Side-chain replacements in a nanobody designed against a ClpXP specificity-enhancing factor

A surface that mixes aromatic and aliphatic side chains with acidic groups and exposed backbone poses a problem of balance: a binder must cover the nonpolar parts without leaving polar groups buried and unpaired. The site considered here, on the ClpXP protease specificity-enhancing factor from Sutterellaceae, was of this kind. Nothing was measured, and all structures and effects on binding were computed predictions.

The target sequence, possibly one domain of the protein, was: MSRPSIKSYLVQAIWNWCTDVGLTPYVLVRVDDNCVVPQEFVEDGQIIFDISSEATHNLVFEDRELSFEARFGERALRCRVPYRNIAGMFPQEEPNKGMMFSPNSDEPDEEIKQTPPKPVFSRVK

The starting binder, a nanobody, was: QLQLVESGGGLVQAGGSMRLSCAASRNFKGLPYGWHRQAPGKQRELVAKINPAEPKAADSVKGRFTISRDNTKNTVYLQMNSLKVEDTAVYYCAALIISDLVWYWGQGTQVTVSS

Here is the predicted structure of the unmutated complex.
Amino acid sequence: MSRPSIKSYLVQAIWNWCTDVGLTPYVLVRVDDNCVVPQEFVEDGQIIFDISSEATHNLVFEDRELSFEARFGERALRCRVPYRNIAGMFPQEEPNKGMMFSPNSDEPDEEIKQTPPKPVFSRVK
Amino acid sequence: QLQLVESGGGLVQAGGSMRLSCAASRNFKGLPYGWHRQAPGKQRELVAKINPAEPKAADSVKGRFTISRDNTKNTVYLQMNSLKVEDTAVYYCAALIISDLVWYWGQGTQVTVSS
Repeated sequence: MSRPSIKSYLVQAIWNWCTDVGLTPYVLVRVDDNCVVPQEFVEDGQIIFDISSEATHNLVFEDRELSFEARFGERALRCRVPYRNIAGMFPQEEPNKGMMFSPNSDEPDEEIKQTPPKPVFSRVK
Repeated sequence: QLQLVESGGGLVQAGGSMRLSCAASRNFKGLPYGWHRQAPGKQRELVAKINPAEPKAADSVKGRFTISRDNTKNTVYLQMNSLKVEDTAVYYCAALIISDLVWYWGQGTQVTVSS
């Protein structure tokens, strides 16, 4: 049976710690089709957000995703980031005090970890 | 390797304006950038930052300094208006490199505001 990943709790804990000590929480996102982010700012499949209360509106740690509103130029966007797409969480001021997450840390429990067969179209390029 | 080169500093009278530039050696659109300054005998402080969200200036320069970027030129700017003598400092551009989780710094450019 599916249960919340530990990553959702770690993200909240780091955000709370940053807020409590006056540091700026940055979130590093590995972007895929499940994310709602401003695509023009994505670089090498990744984007970084300042998710402090000063930089966002209506920041919500939902069951399976982080969501928040922020302005990007003249427009506002409600960004949606599944916890599985969060690659790291760190204070802007002291990035080494943050945490990087492995790509598989937030996979659903009902997905069995197994080595899939090699894709038939995989080749040396 | 990222190289950041600041330019545009110099001497300016109080009440004047100046624009600093930070040219990046590679295309790093979407990276967080910041301008910092260090006055003699003071700790280096963040002055303004920009990331995918809105640019933001520190409270001490709010309303006077504006950070912006031009991704077509790989350049980040700091527009400084209504300059005061206490703004005298070396100004440094910095960019966060994700692979290292480290801020990379330019060499700095001196800004001197005379009364």

Residues were numbered sequentially along each chain, not by an antibody convention. Initially, binder P32 in CDR1 rested on target Y26 and I48. CDR2 met target F41, D50, R71, F72 and Q92, while CDR3 covered a patch that included target L28, F90, P95 and M100. A script chose the replacements and applied them to the best design so far, called the parent.

Trial 1 changed P to K at position 52 in CDR2, where the proline lay against target F41 and F72. The parent was predicted to remain by far the better binder and was kept. The variant could not be placed reliably on the target, so its contacts were unknown. A long, charged side chain was presumably hard to accommodate beside the aromatic rings.

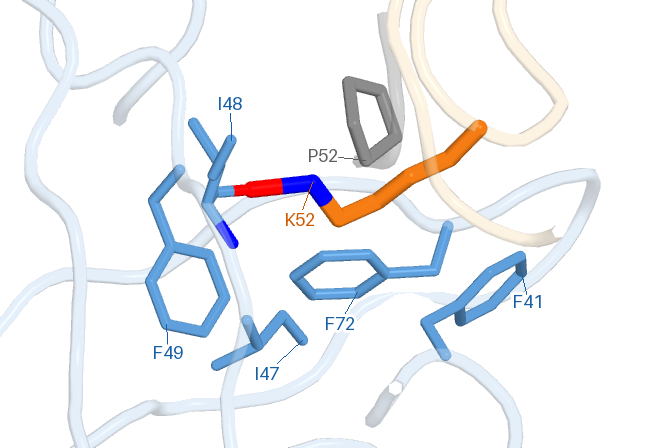
P to K at binder position 52 near target F41 and F72, with the old side chain gray, the new one orange and target residues blue. These views use one predicted model apiece and draw its polar contacts as dashes; the text goes by what most predictions agree on, which may be fewer bonds.

Trial 2 changed E to Q at position 54 in CDR2, where the glutamate rested on target R71. The modelled complex was far more stable, and the variant became the parent. The glutamine hydrogen-bonded to the backbone of target A55, and the backbone of binder K29 gained a bond to target E43. An amide can donate hydrogen bonds as a carboxylate cannot, and removing negative charge near target D50 may also have helped.

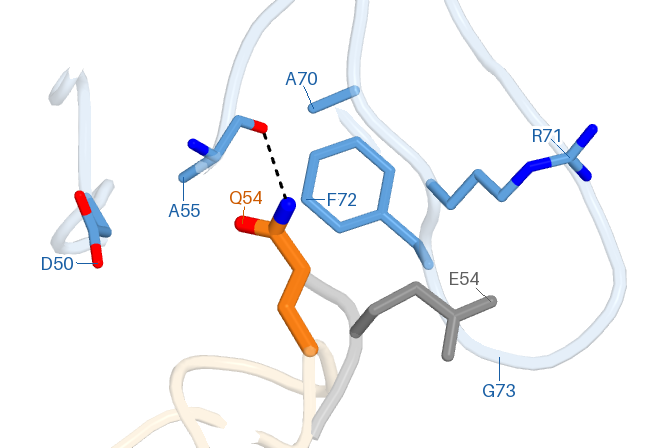
E to Q at binder position 54, with target D50, A55 and R71.

Trial 3 combined K to L at position 29 in CDR1 with L to M at position 101 in CDR3. The lysine's backbone bonded to target E43, and the leucine contacted target F90 and M100. The prediction was a large setback, and both were discarded. Binder L29 only grazed target E43, while the methionine kept the leucine's partners and added target P95. Binder I98 left target Q46. Neither replacement could be blamed alone.

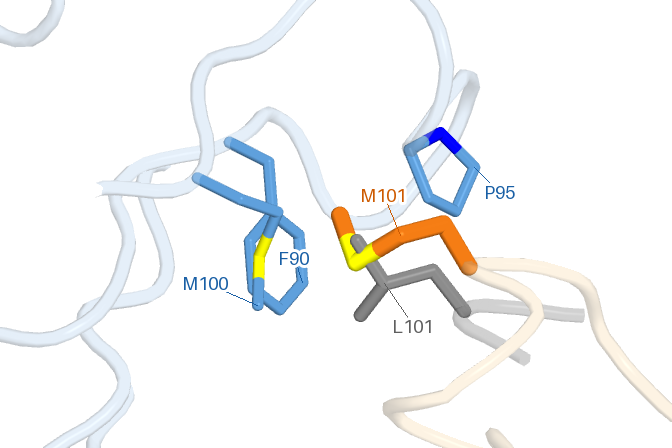
L to M at binder position 101, with target F90, P95 and M100.

Trial 4 changed K to G at position 29 and A to G at position 53. The lysine's backbone bonded to target E43, and the CDR2 alanine sat against target F41 and F72. The parent was expected to bind better and was retained. Binder G53 formed a main-chain hydrogen bond with target G73, but the bonds to target E43 and A55 disappeared, and binder P52 left target F72. Added flexibility in either loop may have outweighed the gains.

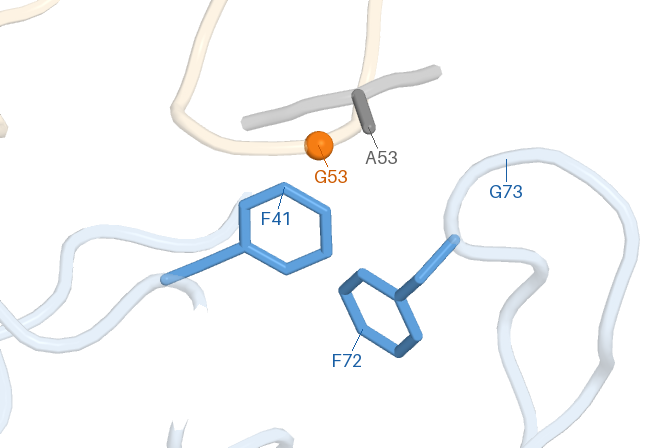
A to G at binder position 53, with target F41, F72 and G73.

Trial 5 changed G to N at position 30 in CDR1, where the glycine only brushed target F41. The computed complex was less stable, so the parent stood. The asparagine lay against target F41 and bonded to the backbone of target E40, while binder I98 lost target Q46. Fitting a side chain here may have cost more, in this parent, than the new contacts returned.

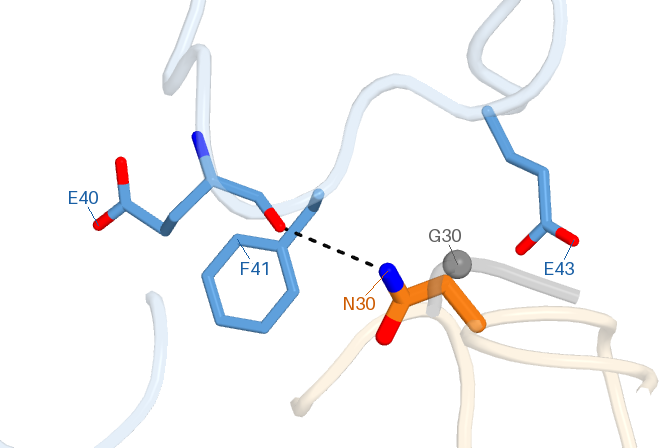
G to N at binder position 30, with target E40, F41 and E43.

Trial 6 changed K to V at position 56 in CDR2, where the lysine made marginal contact with the target's E54. The change was predicted to be neutral and was not carried forward. The valine found no lasting partner, suggesting a peripheral position. Binder Q54 also lost its bond to target A55, so that particular bond was probably dispensable.

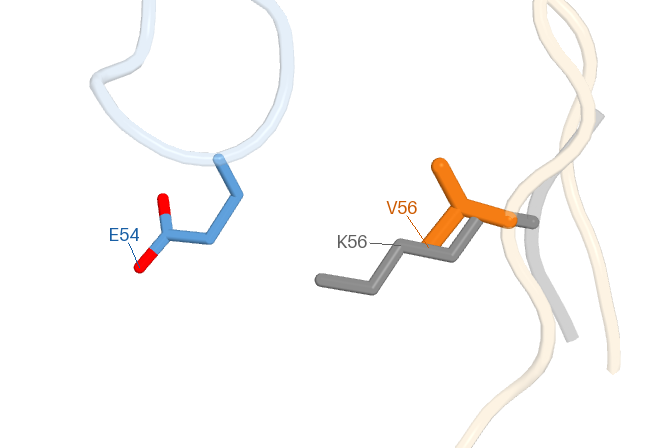
K to V at binder position 56, with target E54.

Trial 7 paired G to L at position 30 with N to Y at position 51. The glycine skirted target F41, and the CDR2 asparagine rested on target Y26 and I48. The parent was predicted to bind far better and was kept. No dependable arrangement of the complex emerged. Both replacements added bulk, so crowding at either position was plausible.

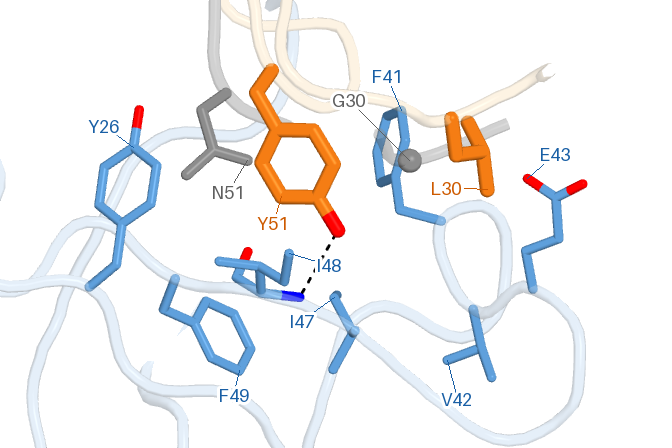
N to Y at binder position 51 and G to L at position 30, with target Y26, F41 and I48.

Trial 8 changed G to F at position 30, again at the edge of target F41. The modelled complex was far less stable, and the glycine stayed. The new ring contacted target F41 and E43, but binder P52 lost target F72 and binder L96 lost target Y26. The ring appeared to make room for itself by shifting the rest of the interface.

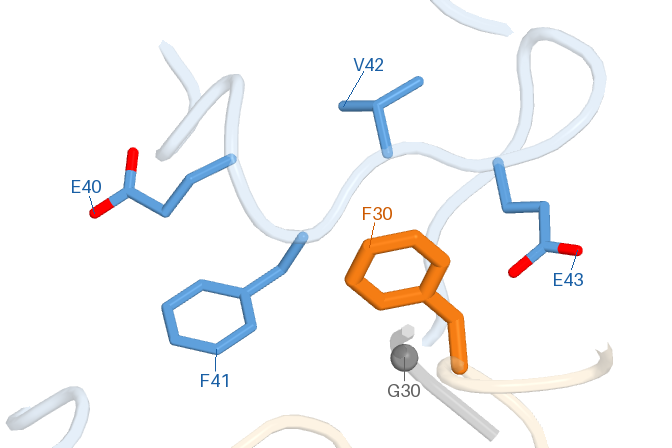
G to F at binder position 30, with target F41 and E43.

Trial 9 changed A to Q at position 53, where the alanine met target F41 and F72. The computed result was a setback, and the replacement was dropped. The glutamine bonded to the backbone of target D50 and A55 and lay against target A70 and F72. Binder N51 exchanged its packing on target Y26 and I48 for a hydrogen bond to the tyrosine. The longer side chain probably unsettled its neighbors despite its own bonds.

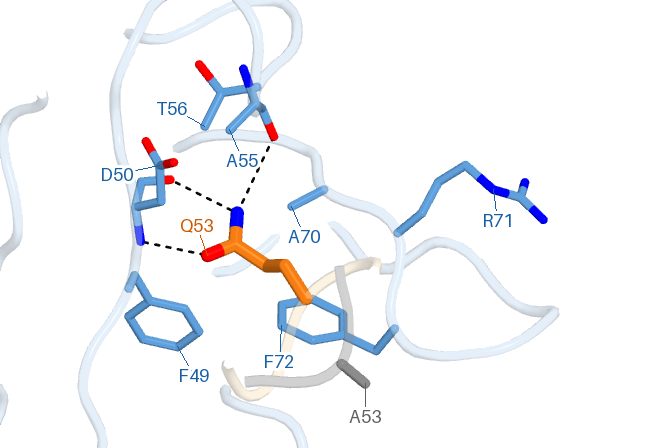
A to Q at binder position 53, with target D50, A55, A70 and F72.

Trial 10 combined N to T at position 27 in CDR1 with L to F at position 101. The asparagine scarcely reached target E43, whereas the leucine lay on target F90 and M100. The parent, expected to be much the better binder, was retained. The variant had no reliable placement. A rigid ring may have fitted the leucine's site poorly, although the threonine could also have been responsible.

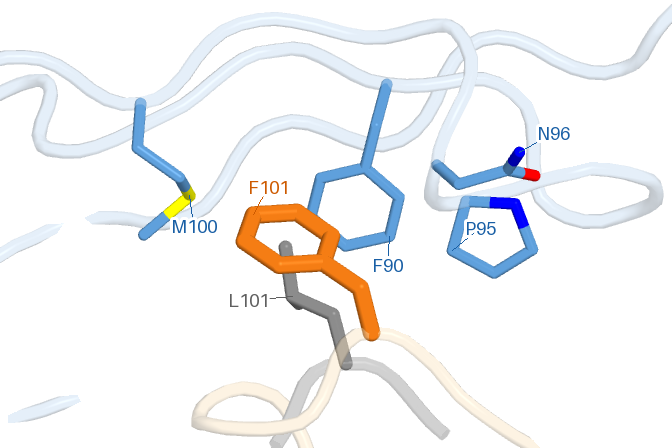
L to F at binder position 101, with the variant overlaid on the parent's pose beside target F90, P95 and M100.

Trial 11 changed L to F at position 96 in CDR3, where the leucine contacted target Y26 and F90. The predicted complex was far less stable, and the leucine was kept. The phenylalanine touched target I48, F90 and P95 but not Y26, and binder W103 lost target P95. The larger ring seemed to compete with the tryptophan for the same surface.

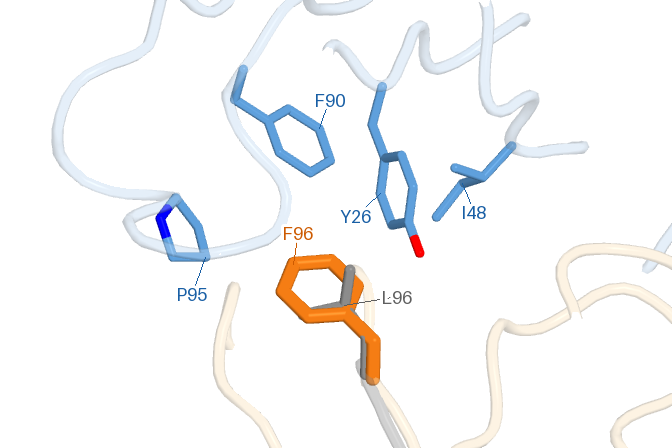
L to F at binder position 96, with target Y26, I48, F90 and P95.

Trial 12 changed P to S at position 52, where the proline still lay on target F41 and F72. The prediction was an improvement, and the variant became the parent. The serine contacted target I47 and hydrogen-bonded to the backbone of target I48, while binder Q54 moved its bond from target A55 to the backbone of target D50. A small residue able to donate a hydrogen bond, which proline cannot, probably suited this target strand.

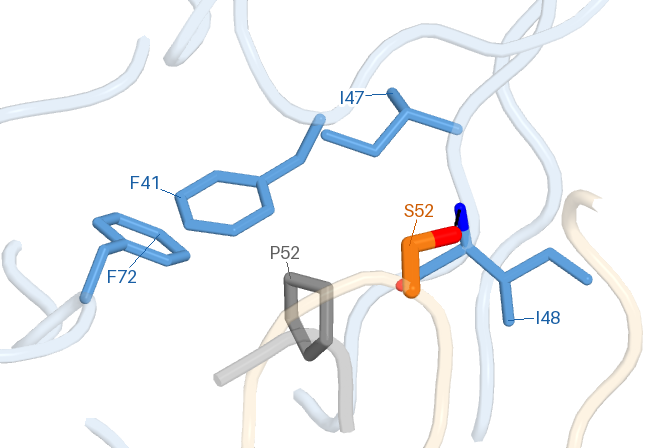
P to S at binder position 52, with target F41, I47, I48 and F72.

Trial 13 combined K to G at position 29 with N to V at position 51. The lysine now leaned on target E43, and the asparagine on target Y26 and I48. The variant was predicted to outperform the parent and replaced it. The valine kept the same partners, the glycine grazed target E43 and D44, and binder A53 gained a main-chain bond with target G73. A compact nonpolar side chain plausibly suited the tyrosine and isoleucine, but the two contributions were not separated.

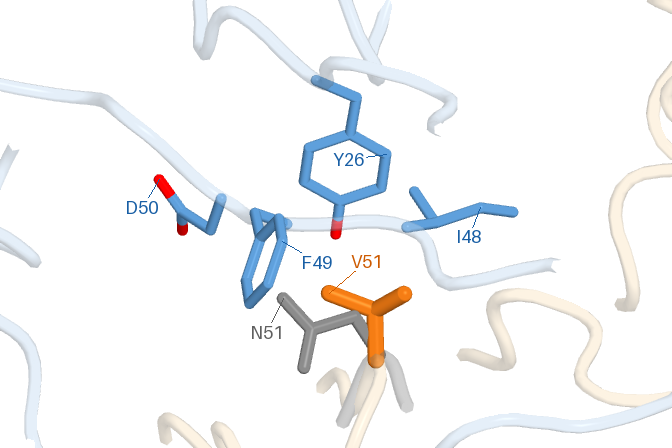
N to V at binder position 51, with target Y26, I48 and D50.

Trial 14 changed G to V at position 30 and S to M at position 52. The glycine's backbone bonded to target E43, and the serine engaged target I47 and the backbone of target I48. The modelled complex was far less stable, and neither replacement was kept. The valine met target E43, Q46 and I48, and the methionine met target F41, I47 and I48. Hydrogen bonds vanished at both positions and at target G73, suggesting that extra nonpolar contact could not compensate for them.

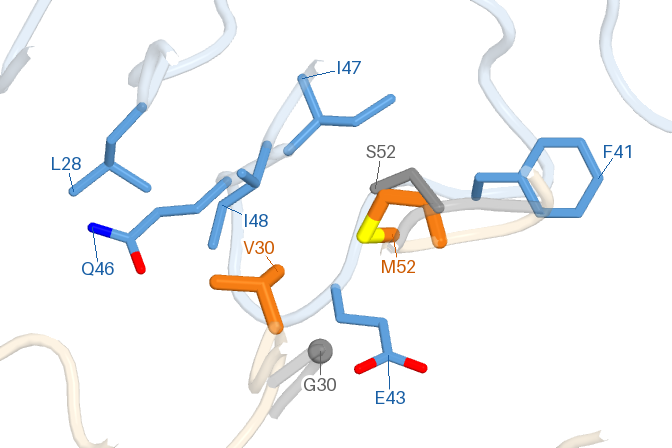
S to M at binder position 52 and G to V at position 30, with target F41, E43, I47 and I48.

Trial 15 changed A to F at position 53, where the alanine touched target F41 and F72 and bonded through its backbone to target G73. The computed result was a large setback, leaving the parent in place. The phenylalanine retained only target F41, and binder Q54 no longer packed against target D50. The ring probably held the loop too far out for the main chains to pair.

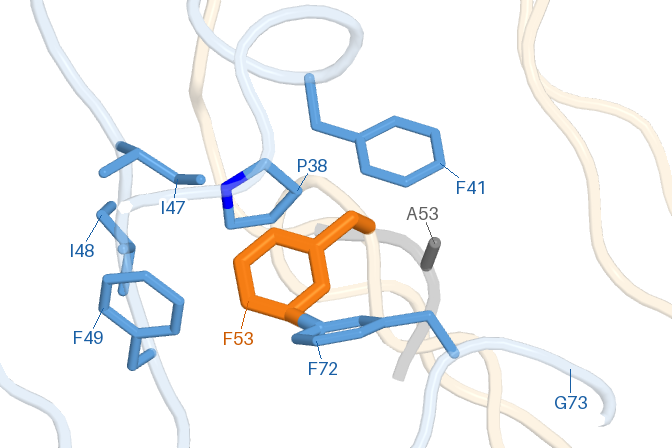
A to F at binder position 53, with target F41, F72 and G73.

Trial 16 changed A to G at position 53, removing the methyl group beside target F41 and F72. The variant was predicted to bind better and became the parent. The glycine kept the bond with target G73, and binder S52 gained contact with target F41, perhaps because the loop could settle closer. The same replacement had been part of a setback in trial 4. Both variants carried glycine at 29, so the difference pointed to the new neighbors, binder V51 and S52.

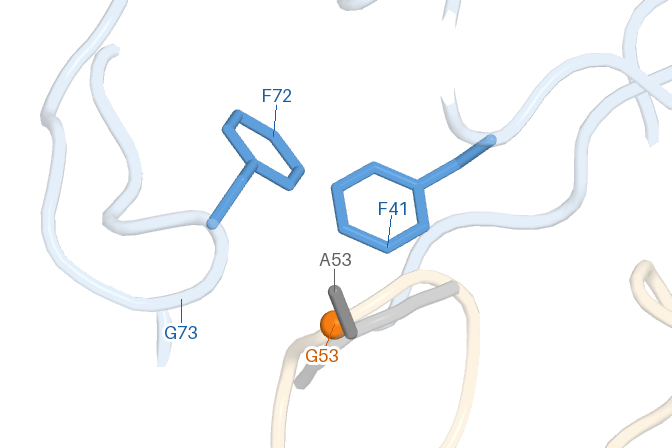
A to G at binder position 53, beside target F41, F72 and G73.

Trial 17 changed G to N at position 30, where the glycine lightly touched target F41, E43 and I48. The modelled complex was about as stable as before, and the parent was retained. The asparagine bonded to the backbone of target F41 and, through its own backbone, to target E43. These bonds may have just offset the cost of a side chain that had been unfavorable in the different setting of trial 5.

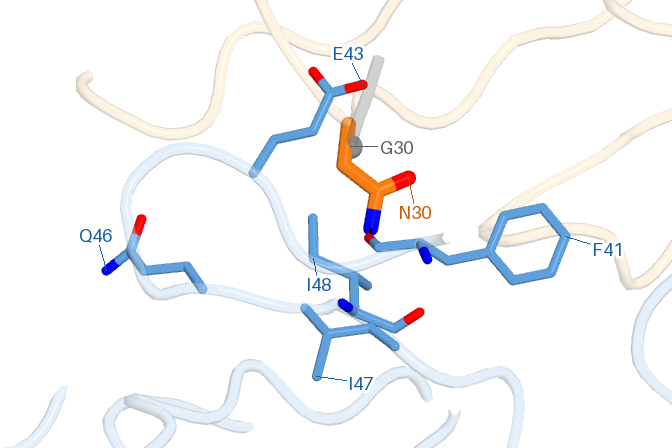
G to N at binder position 30, with target F41, E43 and I48.

The best design overall came from trial 16 and was predicted to bind far better than the start, with a confidently modelled interface. It carried K to G at position 29, N to V at 51, P to S at 52, A to G at 53 and E to Q at 54.

Its sequence was: QLQLVESGGGLVQAGGSMRLSCAASRNFGGLPYGWHRQAPGKQRELVAKIVSGQPKAADSVKGRFTISRDNTKNTVYLQMNSLKVEDTAVYYCAALIISDLVWYWGQGTQVTVSS

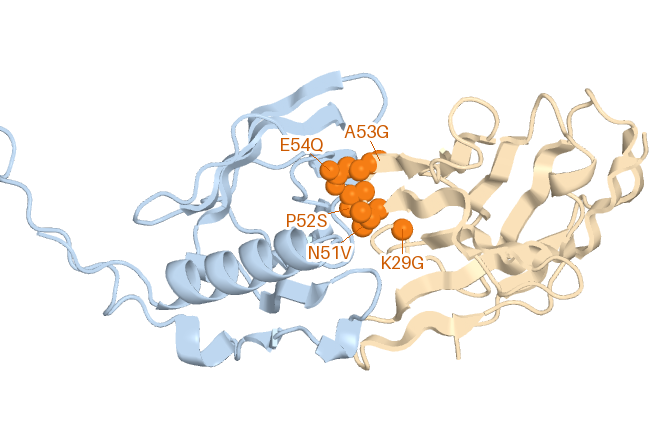
The whole final complex, with the target pale blue, the binder pale orange and side chains that differ from the start as orange spheres.

Taken together, the predictions favored a compact CDR2 able to hydrogen-bond to the target's backbone: serine at 52 for target I48, glycine at 53 for target G73, and a neutral amide at 54 for target D50. Glycine at 53 was favored alongside that serine and valine at 51, which covered target Y26 and I48 and was tested only together with glycine at 29. Binder P32 shared that nonpolar patch, and binder K49 bonded to target T24 and Q92 and formed a salt bridge with target E93, though neither was varied.

In CDR3, the favored design kept aliphatic side chains at 96, 98 and 101 around target F90, with binder W103 on target Q92 and P95; positions 98 and 103 went untested. The predictions disfavored lysine at 52, residues larger than alanine at 53, glutamate at 54 and phenylalanine at 30 or 96. Paired replacements also cast doubt on leucine or valine at 30, tyrosine at 51, methionine at 52 and departures from leucine at 101. Added bulk often created local contacts while disturbing others, and the predicted preference was for small residues that let the two backbones meet.